# Side-chain swaps in a minibinder against an actinomycete thioesterase

An arginine projects from a strand of the target, a thioesterase from Actinomycetes, and both interface helices of a 92-residue minibinder gather around it. The site also offers strand valines, an alanine-containing loop and an arginine-rich stretch. Structures and outcomes here are computed, not measured, with each swap's effect inferred from how a model rates the predicted interface.

Target sequence: MGVYVTDVTPRWSDMDAFGHVNHANTVTLLEEARVALLFVEGGRRGEVGMADGAVVARLTVDYLKPLVVDGGALRVEIAVNELRAASFTLVYVLRSGRSADDPVAATAETVMVPYDLAVGRPRRLTDTERDFLAGWRAKVPVPRPQAVNSHG

Starting binder: SESLELQDLGNGRHRLIFTEADGSQLTYIQDDKGNSEYSWNNPNPLSWEDVDKAFTAVLDADDDFDDEDMYVLFRIAAGLAQIQREILRAAQ

Each candidate makes a swap in the working design, the best binder so far, which is initially the starting sequence.

Candidate 1. F55E replaces binder Phe55, which lies against target Arg58 and Val111 from the first helix. Carrying it, the modelled complex appears far less stable than the working design's. No reliable pose emerges. Although glutamate could pair with arginine, it probably cannot replace a ring covering nonpolar surface.

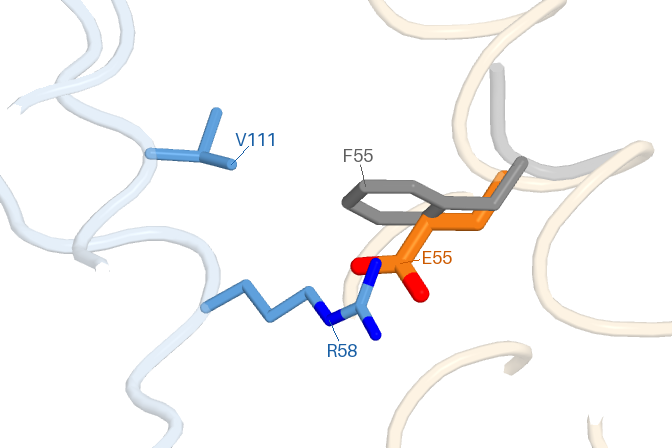
F55E beside target Arg58 and Val111, with the old side chain gray, the new one orange and target residues blue. Only one of the repeated predictions is pictured each time, with dashes for its possible hydrogen bonds; some don't hold up in repeat predictions, and the text doesn't count them.

Candidate 2. W48P changes binder Trp48, a first-helix residue resting on target Pro145. Following this swap, the binder is predicted to hold the target far less tightly. Its placement becomes uncertain. Proline removes the broad indole ring and may also disturb the helix.

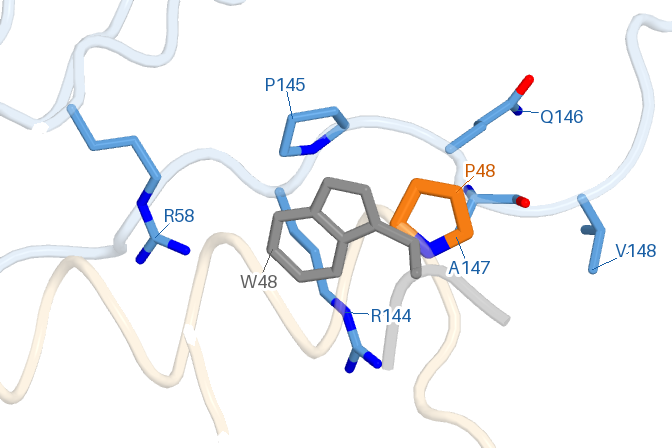
W48P laid onto the earlier pose, with target Arg58 and Arg144 through Val148.

Candidate 3. Q84Y alters binder Gln84, which hydrogen-bonds to target Arg58 from the second helix. Given tyrosine, the candidate is expected to fall far short of the working design in binding. The model cannot place it confidently; perhaps the rigid ring cannot reproduce the amide's bonding geometry.

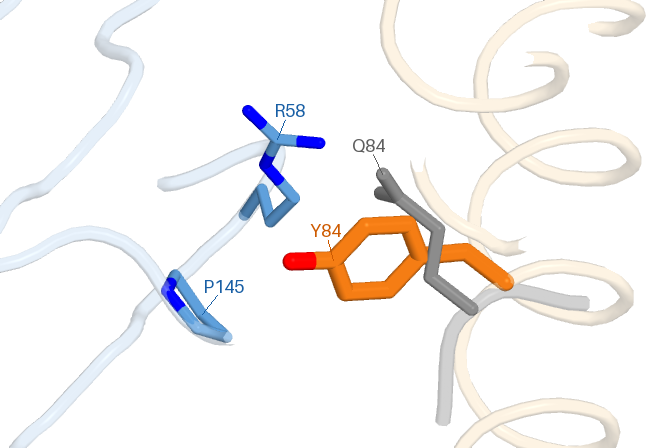
Q84Y with target Arg58 and Pro145.

Candidate 4. W48I puts isoleucine where the binder's tryptophan meets target Pro145. With it, the predicted complex looks much less stable than the working design's. No dependable pose results, suggesting that hydrophobic character alone does not substitute for the indole.

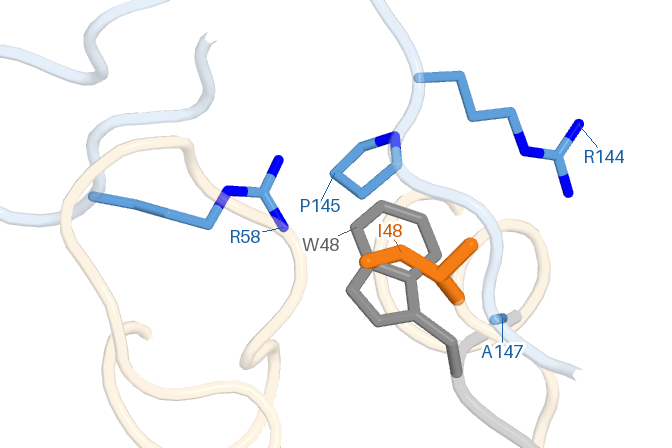
W48I laid onto the earlier pose, with target Arg58, Arg144, Pro145 and Ala147.

Candidate 5. Q84H trades the binder amide bonded to target Arg58 for an imidazole. After this swap, predicted binding is weaker. The pose is unresolved. Histidine can hydrogen-bond, but like tyrosine it may lack the flexibility that positions glutamine's oxygen.

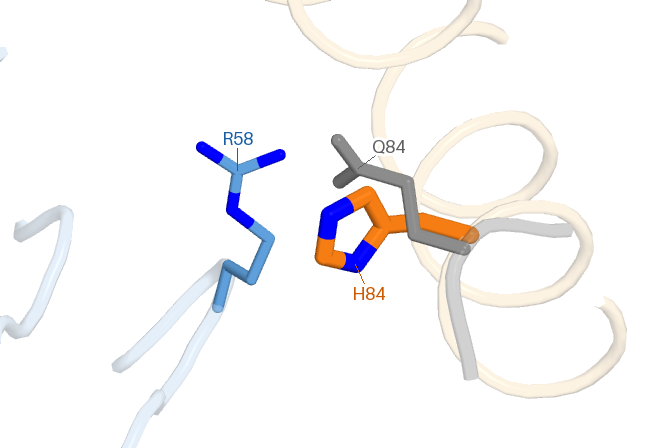
Q84H with target Arg58.

Candidate 6. F55V substitutes valine for the binder ring on target Arg58 and Val111. The candidate is expected to trail the working design in binding by a wide margin. It finds no trustworthy pose. Valine is nonpolar but probably too short, and its branching suits helices poorly.

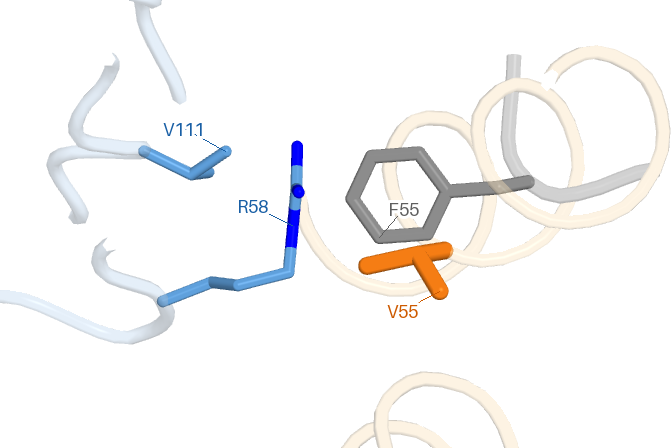
F55V with target Arg58 and Val111.

Candidate 7. E49Q neutralizes binder Glu49, a first-helix residue with no persistent target contact. Carrying it, the modelled complex appears about as stable as the working design's, so the swap is not kept. Gln49 only grazes target Ala147 and Asn149, and its charge state seems to matter little.

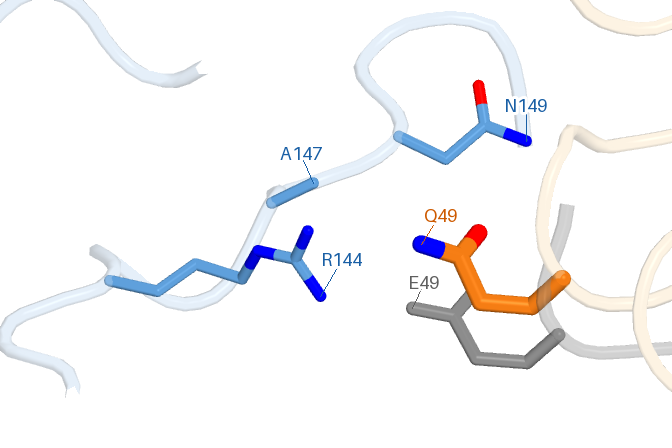
E49Q with target Arg144, Ala147 and Asn149.

Candidate 8. W48V exchanges the binder tryptophan on target Pro145 for valine. Following it, the binder is predicted to attach far less tightly. Again no pose is convincing. Proline, isoleucine and valine together suggest a need for a large, flat side chain here.

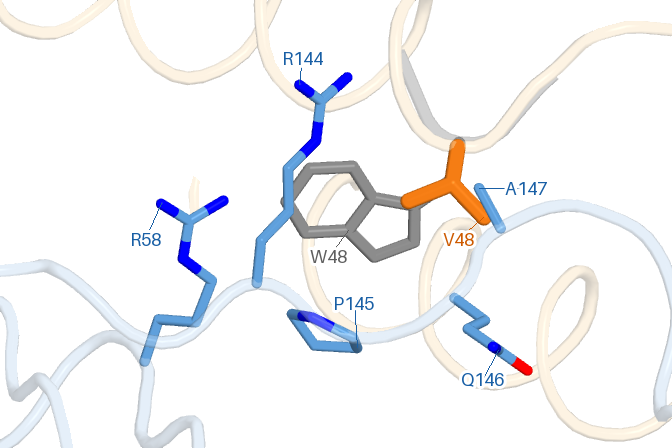
W48V laid onto the earlier pose, with target Arg58 and Arg144 through Ala147.

Candidate 9. D62M replaces binder Asp62, a first-helix residue that touches target Ala85 and Ala86 and hydrogen-bonds to their backbone. Given methionine, the candidate is expected to far surpass the working design in binding, and takes its place. Met62 rests on target Ala86 while its backbone bonds to Arg124. Binder Asp63 now engages target Ala85, and binder Trp48 meets target Arg58. Methionine plausibly supplies nonpolar packing while the neighbouring aspartate takes over the polar role.

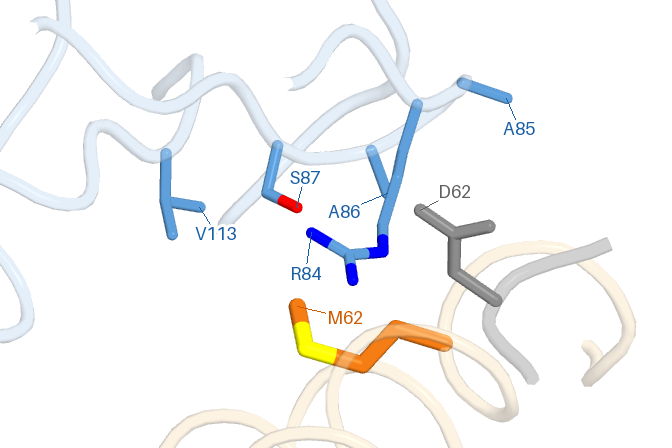
D62M with target Arg84 through Ser87 and Val113.

Candidate 10. D63I changes binder Asp63, which touches target Ala85, hydrogen-bonds to the backbone of Ala85 and Ala86, and bonds to Arg124 through its own backbone. With isoleucine, the computed complex appears far less stable than the new working design's. Ile63 still meets Ala85 and Arg124 but cannot make side-chain hydrogen bonds, the likely cost. Binder Met62 and Met70 also lose contact with target Arg124.

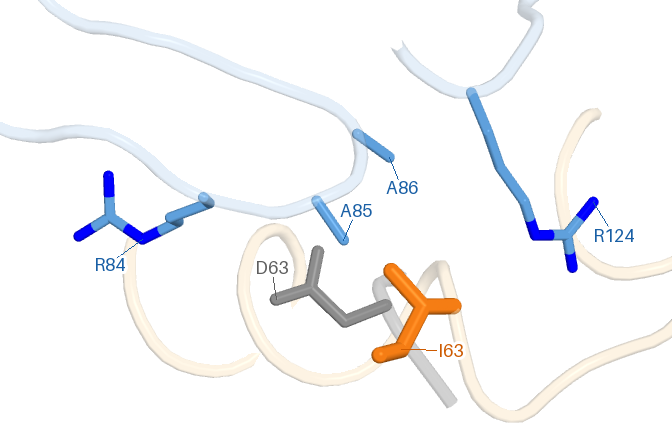
D63I with target Arg84, Ala85, Ala86 and Arg124.

Candidate 11. M70E alters binder Met70, which lies along target Pro122, Arg123 and Arg124 from the second helix. Following this swap, the binder is predicted to bind less tightly. Glu70 merely brushes target Ala86, Pro122 and Arg123, and binder Asp67 loses its salt bridge to target Arg124. Despite the nearby positive charges, this position seems to call for nonpolar packing.

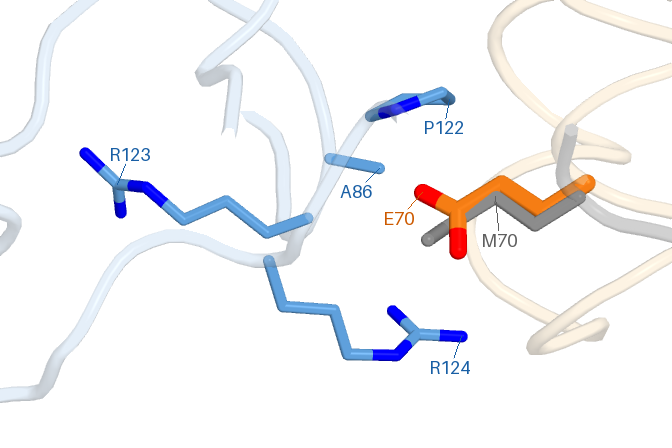
M70E with target Ala86 and Pro122 through Arg124.

Candidate 12. F55I puts isoleucine in place of the binder ring covering target Arg58 and Val111. Expected binding falls far below the working design's. Ile55 leaves Val111 and hardly reaches Arg58, which also loses contact with binder Trp48. As with glutamate and valine, the missing aromatic face is the probable cause.

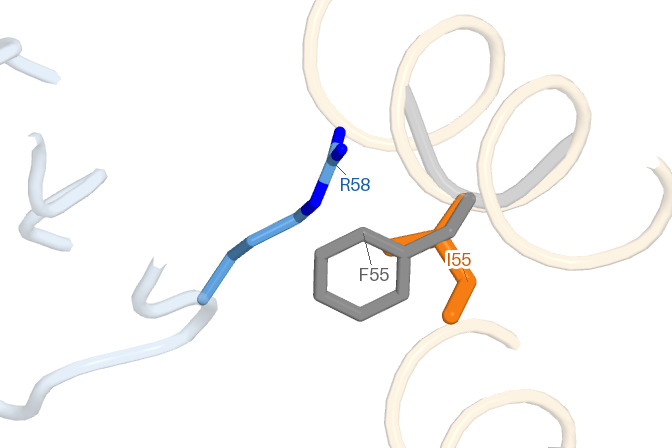
F55I with target Arg58, the old binder laid onto the new pose.

Candidate 13. F74I replaces binder Phe74, a second-helix residue nestled among target Val55, Val113, Tyr115 and Pro122. Carrying it, the modelled complex appears much less stable than the working design's. Ile74 retains only Val113 and Pro122, so it probably underfills this hydrophobic patch. Binder Trp48 also leaves target Arg58, and binder Asp63 loses its bond to target Ala86.

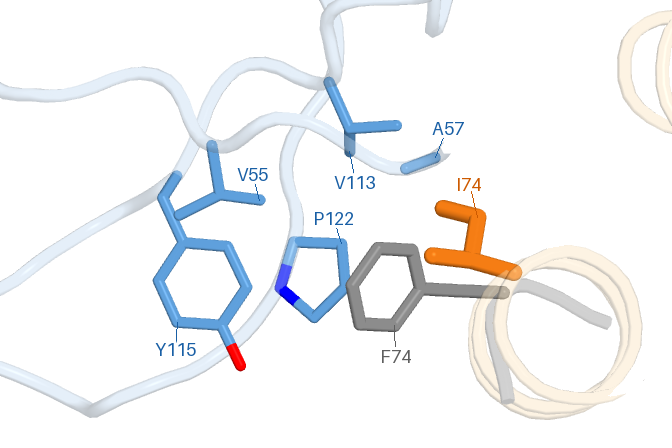
F74I with target Val55, Ala57, Val113, Tyr115 and Pro122.

Candidate 14. L59W enlarges binder Leu59, which contacts target Arg84 and Val111 from the first helix. After this swap, predicted binding is far weaker. Trp59 keeps those partners and adds target Ala57, Ser87 and Val113. Binder Asp63 gains a salt bridge to target Arg124 but releases Ala85 and Ala86. The bulkier ring may push the helix off that loop, outweighing the added contacts.

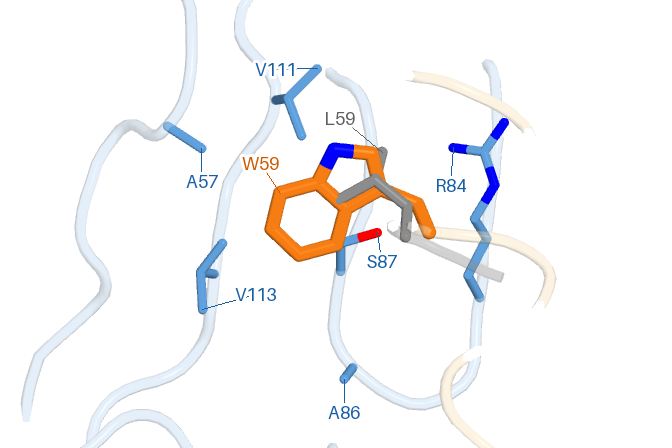
L59W with target Ala57, Arg84, Ala86, Ser87, Val111 and Val113.

Candidate 15. D63M puts methionine where the binder's aspartate bonds to the backbone of target Ala85 and Ala86. Given this swap, the candidate is expected to fall far short of the working design in binding. Met63 keeps contact with Ala85 and a backbone bond to target Arg124, while binder Met62 loses its bond to that arginine. As with isoleucine, packing apparently cannot replace the carboxylate's hydrogen bonds.

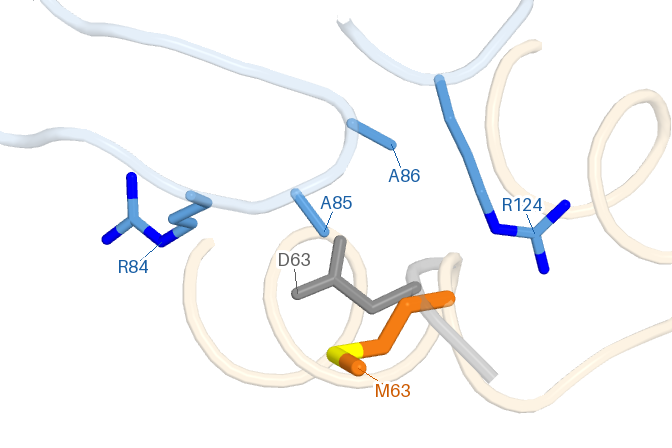
D63M with target Arg84, Ala85, Ala86 and Arg124.

Candidate 16. F65A shortens binder Phe65, a loop residue whose backbone hydrogen-bonds to target Arg124. With alanine, the predicted complex appears more stable, and this becomes the working design. The backbone bond persists, while binder Asp67 loses its salt bridge to Arg124. These contacts do not explain the gain.

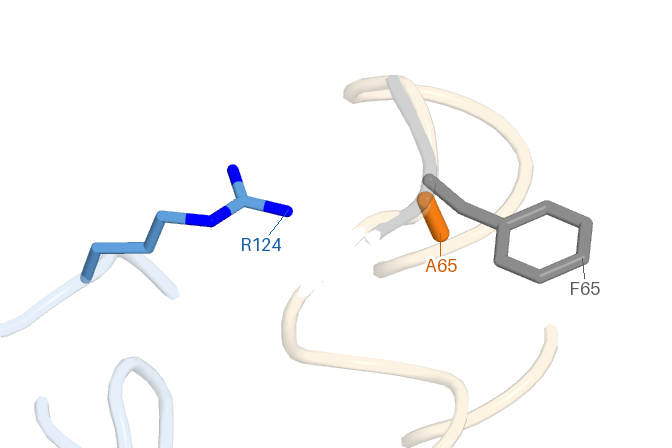
F65A with target Arg124.

Candidate 17. A65M lengthens the binder's new Ala65, still bonded through its backbone to target Arg124. Following it, the binder is predicted to bind about as tightly as the working design, so alanine stays. Met65 keeps the bond, and binder Asp67 regains its salt bridge. Neither that bridge nor a small side chain here seems essential.

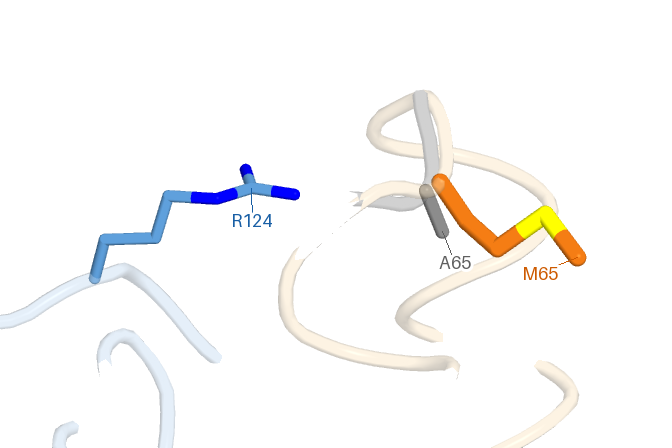
A65M with target Arg124.

Candidate 18. A81S adds a hydroxyl to binder Ala81, which touches target Arg58 from the second helix. The candidate is expected to roughly equal the working design in binding and is not carried forward. Ser81 makes the same contact, suggesting that either small residue fits.

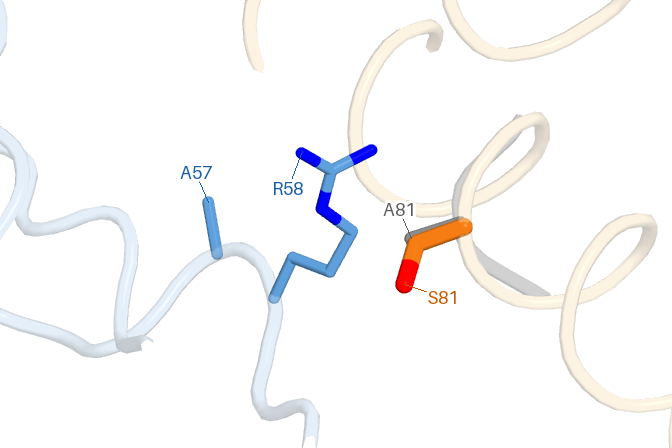
A81S with target Ala57 and Arg58.

The best design is candidate 16, which carries D62M and F65A. Its interface is confidently modelled, and its predicted binding is far better than the starting binder's.

Final binder: SESLELQDLGNGRHRLIFTEADGSQLTYIQDDKGNSEYSWNNPNPLSWEDVDKAFTAVLDAMDDADDEDMYVLFRIAAGLAQIQREILRAAQ

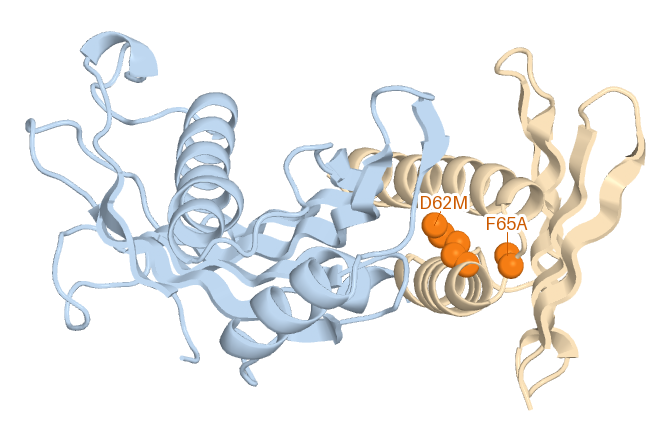
The whole final complex, with the target pale blue, the binder pale orange and the side chains changed by D62M and F65A as orange spheres.

The predictions favor a binder that lays aromatic Trp48 and Phe55 against target Arg58, with a small residue at 81 and glutamine at 84 alongside. They favor Phe74 on the hydrophobic patch around target Val113, and methionine over glutamate at binder position 70. At the target's Ala85–Ala86 loop, they prefer binder Met62 for packing and Asp63 for hydrogen bonds. Binder position 65 contacts the target through its backbone, and alanine or methionine suits it better than phenylalanine. Binder Asp52, Asp60 and Glu68 pair with target Arg58, Arg84 and Arg121, respectively, though no swap tests them. The predictions disfavor smaller nonaromatic residues at binder positions 48, 55 and 74, rings at 84, nonpolar residues at 63, and tryptophan in place of Leu59.